The target is a PadR family transcriptional regulator from Spiroplasma.

Target sequence: MDVQLKKGVIELVILKMLNKQDMYGYEINNQINTRLEINKSTVYAILQKLIINNYCEIFIGELSDGPIRKYYRLTEKGKAYLENLEGEWKKFMHKVQDLLKCDY

Starting nanobody, numbered sequentially along the chain: QVQLVESGGGLVQPGGSLRLSCAASGIKSGLNTMGWYRQAPGKQRELVARSGVNGNTYYADSVKGRFTISRDNDKSTVYLQMNSLKPEDTAVYYCNIIDILAIDDSDAISWGQGTQVTVSS

Computed backbone of the complex, before any changes:
Amino acid sequence: MDVQLKKGVIELVILKMLNKQDMYGYEINNQINTRLEINKSTVYAILQKLIINNYCEIFIGELSDGPIRKYYRLTEKGKAYLENLEGEWKKFMHKVQDLLKCDY
Amino acid sequence: QVQLVESGGGLVQPGGSLRLSCAASGIKSGLNTMGWYRQAPGKQRELVARSGVNGNTYYADSVKGRFTISRDNDKSTVYLQMNSLKPEDTAVYYCNIIDILAIDDSDAISWGQGTQVTVSS
Repeated sequence: MDVQLKKGVIELVILKMLNKQDMYGYEINNQINTRLEINKSTVYAILQKLIINNYCEIFIGELSDGPIRKYYRLTEKGKAYLENLEGEWKKFMHKVQDLLKCDY
Repeated sequence: QVQLVESGGGLVQPGGSLRLSCAASGIKSGLNTMGWYRQAPGKQRELVARSGVNGNTYYADSVKGRFTISRDNDKSTVYLQMNSLKPEDTAVYYCNIIDILAIDDSDAISWGQGTQVTVSS
């Protein structure tokens, strides 16, 4: 499947995951890689775009003597963007379903 | 090989001011965030202020209105202007940089060695 066709859906998925909880990059990548055929560089490119657009923030997670890791959190702007994007996706999918049911 | 060197710490009386500097060298990418963390003895390190990619700033609630972060991109230097200092601000202050383009965390994150700030009568 073409990576460009997947990117719009993957952005929505990442936003939904982060809306549920803050996540480390490796957690996001593992969830997506095991279920979808999306490589690591594509996942991180989407995260970079989200940070540049201020939909997401990057923090440093530090557990006592554990490894230093980047984790990601939605901003309020990011939550608003997710709400709009999910609404547009649902409208599109409804229209596609109607077309697929049409006798031709 | 990013190196960060903090300076400007010291001893100051309550209500005083200090300006911390962090000079960076070996930066691989112009897309980065720089920030200041602090750690008091026996406490966890906490984020104080961050300057983001597009000039967005973040401040911890405990320092809002008193501290100002700024950057001089020509000198690859980030500053923390600390006004109205309180004894609670006593800590080692660490500069950090996050390369947004780096995928591996070990390549993305660099820390300075820290500069001591002591606020005491």

All structures and binding effects here are model predictions, and experiments might show something different.

## Round 1

The nanobody's asparagine 54 (CDR2) changes to phenylalanine and isoleucine 100 (CDR3) to histidine. The starting design, the first baseline, has no reliable placement on the target, so its contacts are unknown. The pair is predicted to weaken binding. The variant also lacks a dependable pose and, like any that fails to improve on the baseline, is discarded.

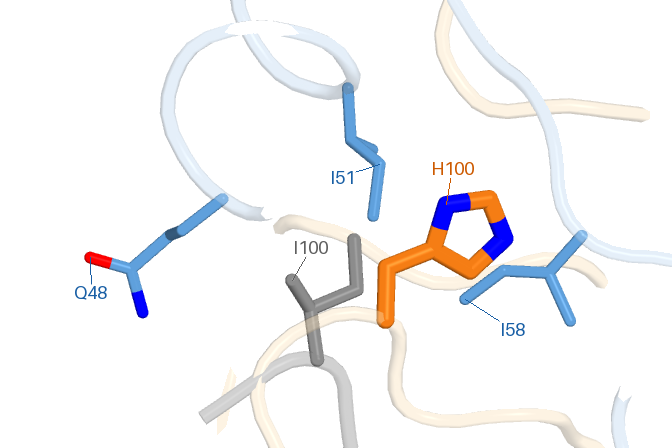
Isoleucine 100 to histidine near target Gln48, Ile51 and Ile58, with the old side chain gray, the new one orange and target residues blue. Here and below, any dashes link polar atoms that lie close in one sampled model; the text goes by what most predictions agree on, which may be fewer bonds.

## Round 2

In CDR3, isoleucine 103 changes to tyrosine and isoleucine 109 to arginine, neither having known contacts. Predicted affinity decreases. The placement remains uncertain, leaving the result unexplained.

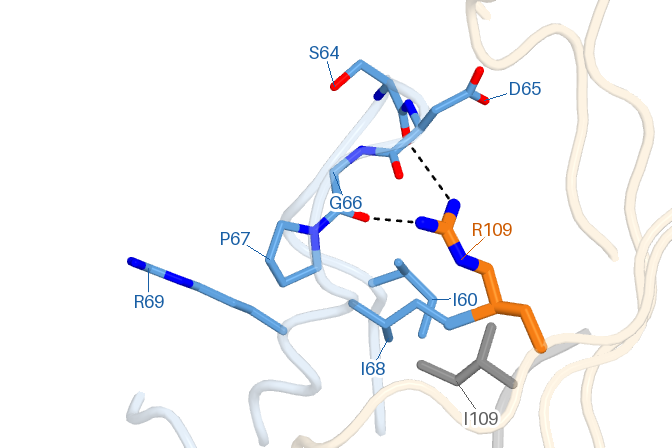
Isoleucine 109 to arginine near target Ile60, Ile68 and Arg69.

## Round 3

Leucine 101 changes to proline and isoleucine 103 to leucine, again in the unplaced CDR3. These substitutions are predicted to destabilize the complex. Proline restricts the backbone, but no trustworthy pose shows whether that matters.

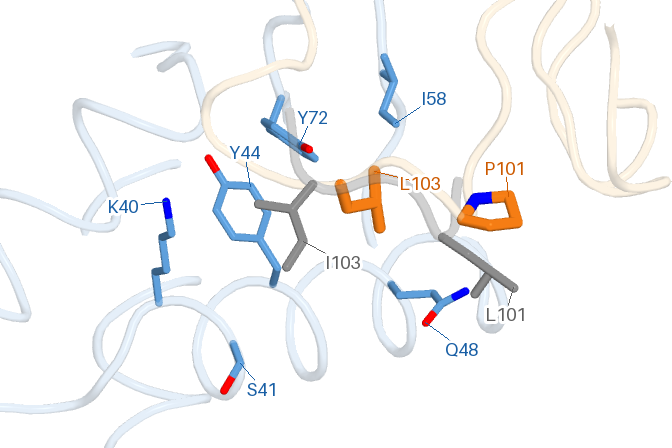
Leucine 101 to proline and isoleucine 103 to leucine near target Lys40, Tyr44 and Gln48.

## Round 4

Lysine 28 (CDR1) changes to threonine and asparagine 54 to histidine, both without established contacts. The pair is predicted to boost binding and enters the baseline.

A defined pose emerges. His54 hydrogen-bonds to the backbone of target Ile51 and Ile52 and rests against target Asn54, while Thr28 has no consistent partner. A polar ring plausibly suits this helix end, although the two substitutions are not separated.

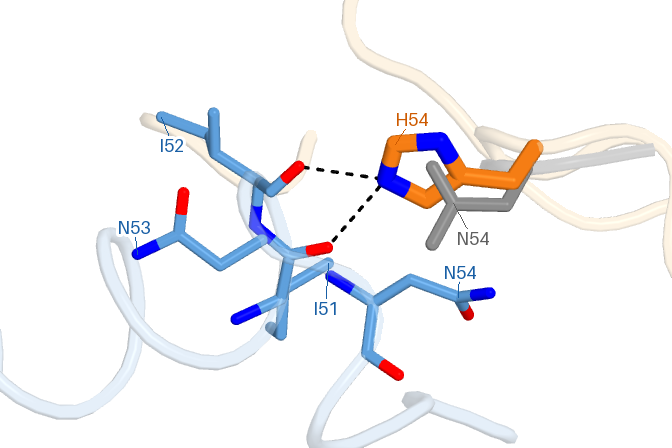
Asparagine 54 to histidine near target Ile51, Ile52 and Asn54, with the old binder overlaid on the new pose.

## Round 5

In CDR3, asparagine 96 changes to lysine and aspartate 105 to asparagine. Asn96 grazes target Ile60; Asp105 lies against target Arg69 and Lys70, hydrogen-bonding to the latter's backbone. Predicted affinity decreases sharply.

The pose becomes unreliable again. Removing a negative charge and adding a positive one probably suits this basic patch poorly.

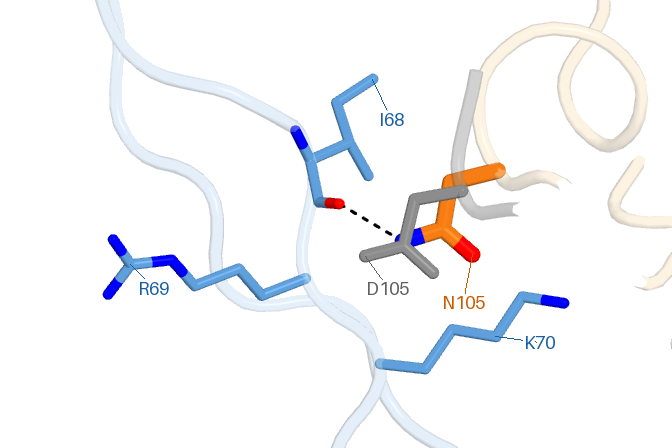
Aspartate 105 to asparagine near target Ile68, Arg69 and Lys70.

## Round 6

Tyrosine 58 (CDR2) changes to histidine, alanine 102 to valine and serine 106 to alanine (both CDR3). Only Ala102 engages the target, through a backbone hydrogen bond to Lys70. The set is predicted to stabilize the complex and is carried forward.

Val102 keeps that bond, the other two remain uninvolved, and binder Asp104 loses a salt bridge to target Lys40. The contacts do not explain the gain.

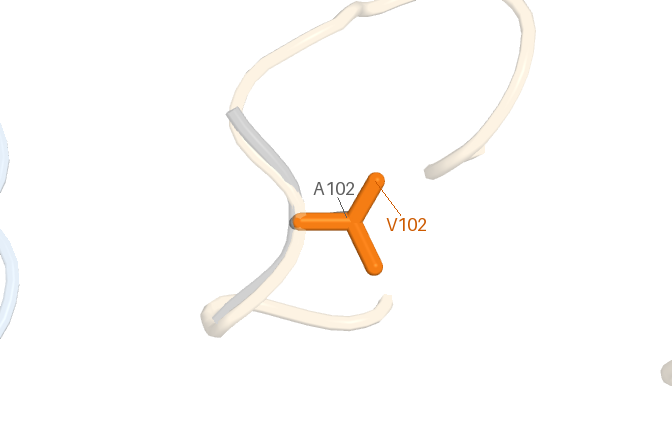
Alanine 102 to valine, with no target residue near enough to draw.

## Round 7

Threonine 33 (CDR1), which brushes target Ile58, changes to valine, and aspartate 107 (CDR3), which has no lasting contact, to glutamate. Predicted affinity increases, and both join the baseline.

Neither position gains contacts. Elsewhere, binder Tyr37 meets target Ile60, Ile103 meets target Lys40, and Asp105 switches its salt bridge from target Lys70 to Arg69. Binder Asn56 and Trp111 each lose a contact. Any benefit seems indirect.

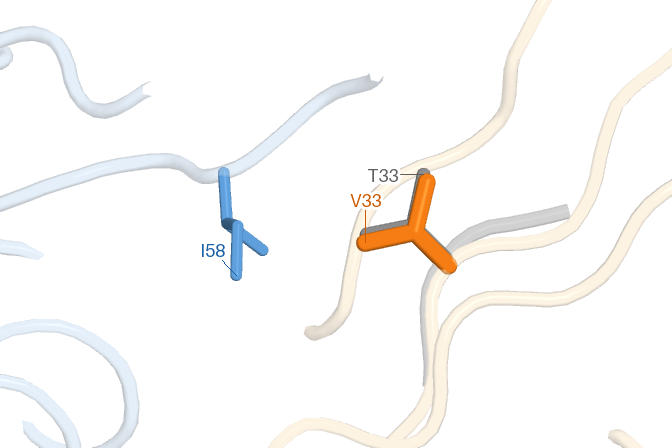
Threonine 33 to valine beside target Ile58.

## Round 8

Arginine 50 (CDR2) changes to leucine and isoleucine 100 to glutamine. Arg50 rests on target Phe59, near the like-charged Arg73; Ile100 touches target Ile51 and forms a backbone hydrogen bond with Gln48. The pair is predicted to diminish binding.

Leu50 retains Phe59 without the repulsion, and Gln100 reaches target Glu57 and Ile58 but gives up the Gln48 bond. Binder Leu31, Val53 and His54 lose contacts at target Ile51 and Ile52, which may outweigh the gains.

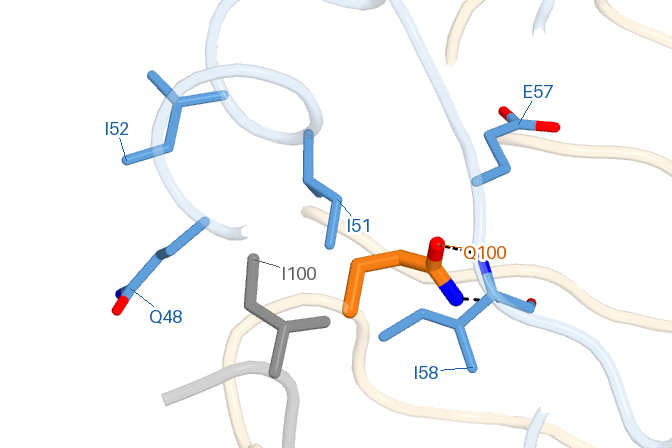
Isoleucine 100 to glutamine among target Gln48, Ile51, Glu57 and Ile58.

## Round 9

Valine 102 changes to leucine and aspartate 105 to tyrosine. Both original residues hydrogen-bond with target Lys70, and Asp105 pairs with Arg69. The substitutions are predicted to weaken binding.

Leu102 disengages, and Tyr105 lies against target Lys40 and Tyr44 instead. Losing the charge pair and both hydrogen bonds is the likely cost.

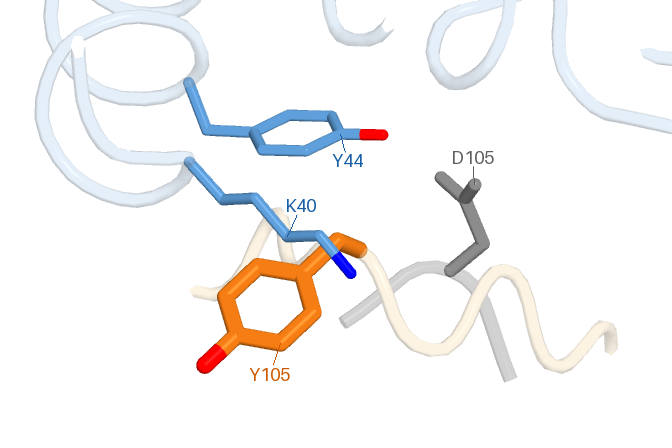
Aspartate 105 to tyrosine near target Lys40 and Tyr44, with the old binder overlaid on the new pose.

## Round 10

Asparagine 96, at the fringe of target Ile60, changes to threonine. Isoleucine 109, which spans target Ile60, Ile68, Arg69 and Lys70, changes to valine. Predicted affinity decreases.

Thr96 contacts Ile60 more fully, but Val109 reaches only the two isoleucines, and binder Asp105 trades its Arg69 salt bridge for one with Lys70. Valine may be too short to cover this patch.

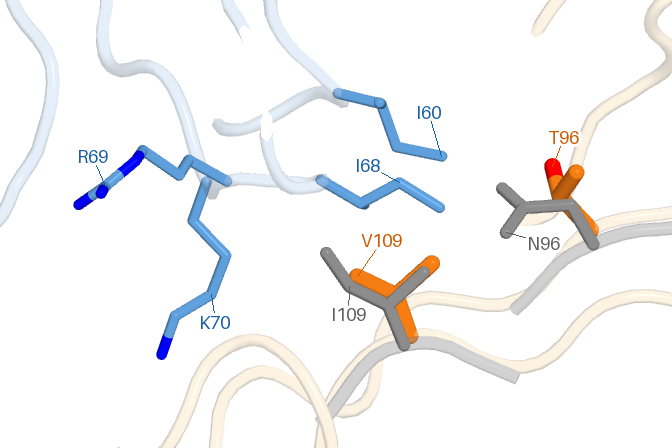
Asparagine 96 to threonine and isoleucine 109 to valine near target Ile60, Ile68, Arg69 and Lys70.

## Round 11

In CDR3, isoleucine 98 changes to valine and leucine 101 to tyrosine. Ile98 sits against target Phe59, Ile60 and Lys70, while Leu101 skims Gln48. The pair is predicted to destabilize the complex.

Tyr101 leans on Gln48, Val98 exchanges Phe59 for target Ile58, and the salt bridge from binder Asp105 to Arg69 disappears. The smaller residue at 98 may fit less snugly.

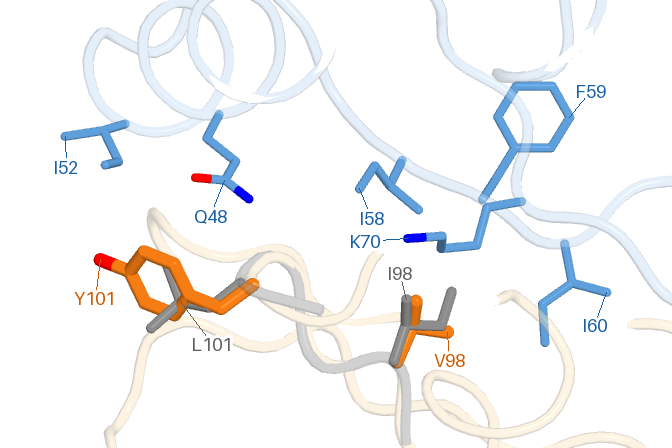
Isoleucine 98 to valine and leucine 101 to tyrosine near target Gln48, Phe59, Ile60 and Lys70.

## Round 12

Asparagine 56 (CDR2) changes to aspartate, isoleucine 103 to leucine and alanine 108 (CDR3) to glycine. Asn56 hydrogen-bonds to target Glu57, Ile103 touches target Lys40 and Tyr44 and bonds through its backbone to Lys70, and Ala108 touches Lys70. The set is predicted to diminish binding greatly.

Asp56 and Gly108 lose their partners, and Leu103 shifts to target Tyr44, Leu47, Gln48 and Tyr72. Repulsion between Asp56 and Glu57 may compound the loss of two links to Lys70.

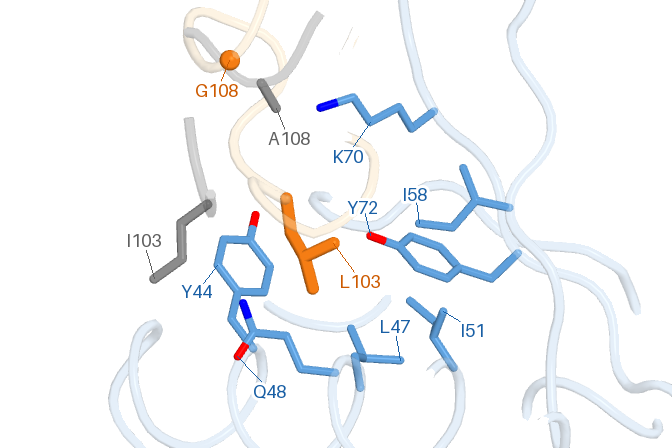
Isoleucine 103 to leucine and alanine 108 to glycine near target Tyr44, Gln48, Lys70 and Tyr72.

## Round 13

Histidine 54, bonded to the backbone of target Ile51 and Ile52, reverts to asparagine. Isoleucine 100, which engages target Gln48 and Ile51, changes to valine. Predicted affinity decreases.

The pose moves, and the binder's Asn54 has no stable contact. Val100 touches target Ile51 and Ile58 without the Gln48 bond. Together, these losses probably loosen the hold on the helix.

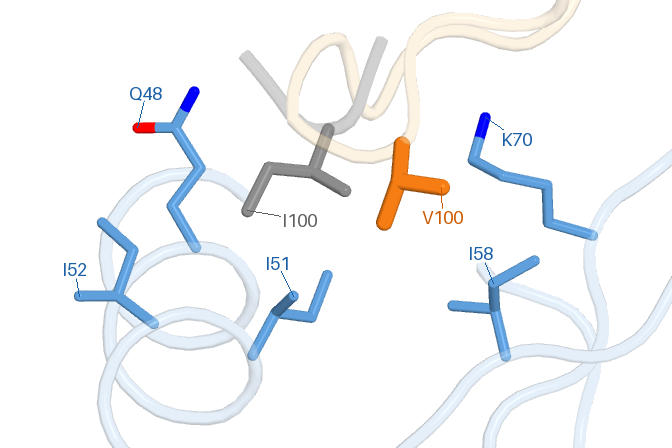
Isoleucine 100 to valine near target Gln48, Ile51 and Ile58.

## Round 14

Arginine 50 changes to methionine and isoleucine 98 to aspartate. Both originals touch target Phe59, and Ile98 also meets Ile60 and Lys70. The pair is predicted to destabilize the complex severely.

Met50 retains Phe59. Asp98 forms a salt bridge with Lys70 but abandons Phe59 and Ile60, and binder Val102 loses its Lys70 bond. A charge pair apparently cannot replace hydrophobic packing here.

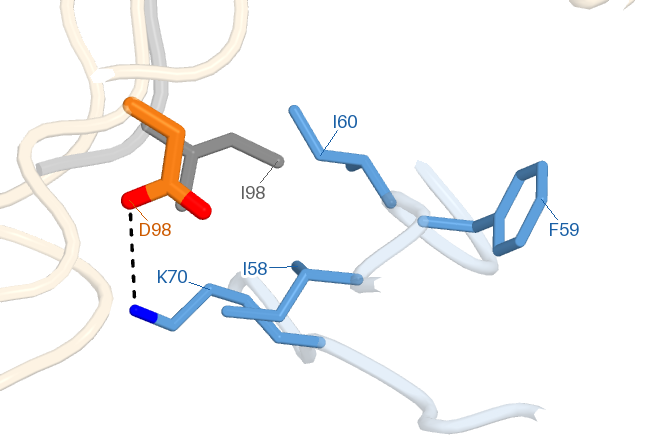
Isoleucine 98 to aspartate near target Phe59, Ile60 and Lys70.

## Round 15

Histidine 54, which contacts target Ile51, Ile52 and Asn54, reverts to asparagine, and the noncontacting glutamate 107 reverts to aspartate. The substitutions are predicted to weaken binding.

The new asparagine keeps both backbone hydrogen bonds but no longer lies against target Asn54. Asp107 remains free, and binder Arg50 gains a salt bridge to target Glu57. Histidine's ring may supply useful packing, though position 107 could also contribute.

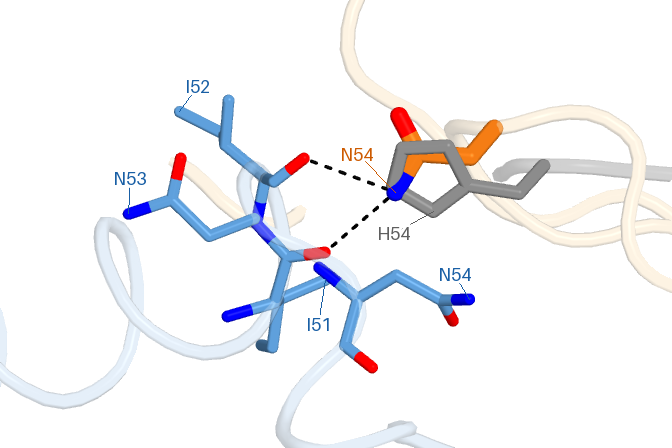
Histidine 54 to asparagine near target Ile51, Ile52 and Asn54.

## Round 16

Isoleucine 98, set against target Phe59, Ile60 and Lys70, changes to leucine, and leucine 101, marginally touching target Gln48, to isoleucine. Predicted affinity decreases steeply.

Ile101 gains a backbone hydrogen bond to Gln48, but Leu98 contacts only target Ile58 and Lys70. Binder Asp105 and Ala108 each lose a Lys70 interaction. Shape, as well as hydrophobicity, seems to matter at 98.

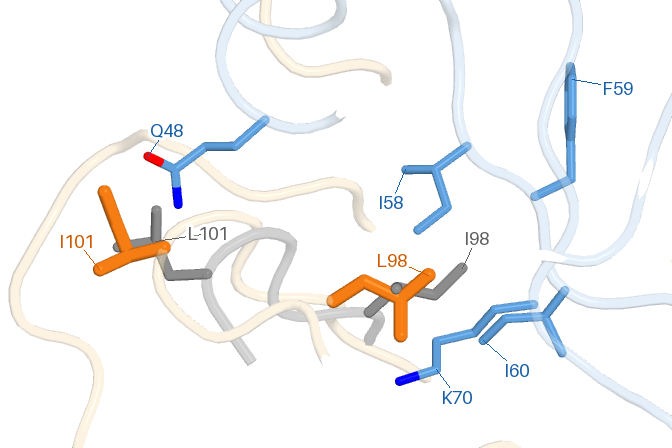
Isoleucine 98 to leucine and leucine 101 to isoleucine near target Gln48, Ile58, Phe59 and Lys70.

## Round 17

Arginine 50 changes to threonine, isoleucine 103 to leucine and isoleucine 109 to valine. The originals touch target Phe59; Lys40, Tyr44 and Lys70; and Ile60 and Ile68 through Lys70, respectively. The set is predicted to diminish binding substantially.

Thr50 hydrogen-bonds to target Arg73 but leaves Phe59, Leu103 keeps only Tyr44, and Val109 only Ile60. The cumulative loss of packing is the probable cause.

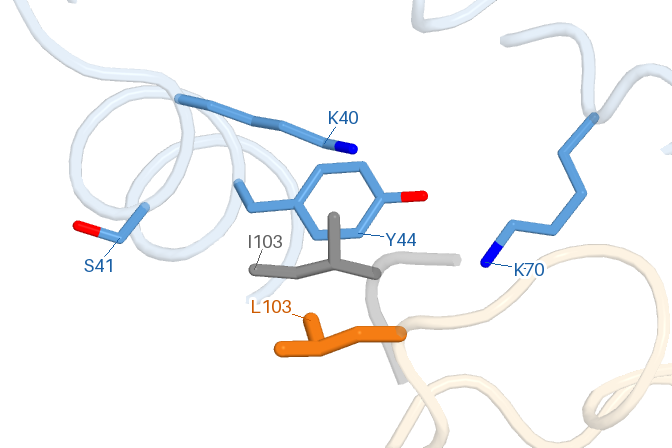
Isoleucine 103 to leucine near target Lys40, Tyr44 and Lys70.

## Final design and target preferences

The best design is the round 7 baseline, carrying Thr28, Val33, His54, His58, Val102, Ala106 and Glu107. Its predicted binding is far stronger than the starting nanobody's, with moderate confidence in the interface.

Final sequence: QVQLVESGGGLVQPGGSLRLSCAASGITSGLNVMGWYRQAPGKQRELVARSGVHGNTHYADSVKGRFTISRDNDKSTVYLQMNSLKPEDTAVYYCNIIDILVIDDAEAISWGQGTQVTVSS

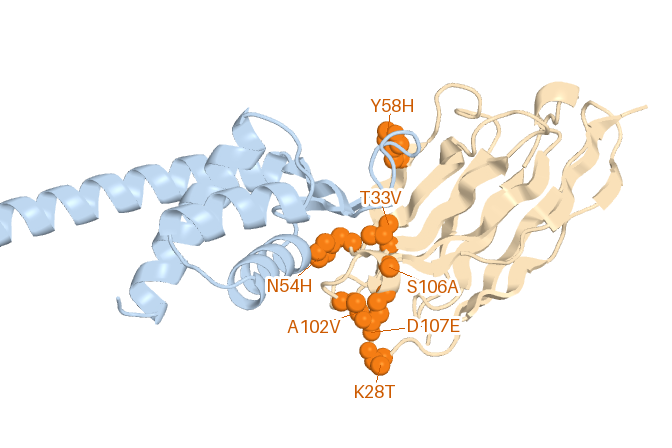
The final complex, with the target pale blue, the binder pale orange and the substituted side chains as orange spheres.

Because substitutions come in groups, individual preferences are inferred. The predictions favor hydrophobic coverage of target Phe59, Ile60, Leu63 and Ile68, shared among binder Ile98, Ile109 and framework Tyr37 and Trp111. Target Arg69 and Lys70 suit an aspartate at binder position 105, supported by backbone hydrogen bonds from 102 and 103. Along the target's helical surface, the preferred residues are isoleucine at 103 against Lys40 and Tyr44, isoleucine at 100 against Ile51, and histidine at 54 beside Ile51 and Ile52. Neutral Asn56 suits target Glu57, and Arg50 is favored over the replacements tried despite nearby target Arg73.

The predictions disfavor shortening, reshaping or charging the isoleucines at 98, 100, 103 and 109, removing the negative charge at 105, and placing an acid opposite target Glu57.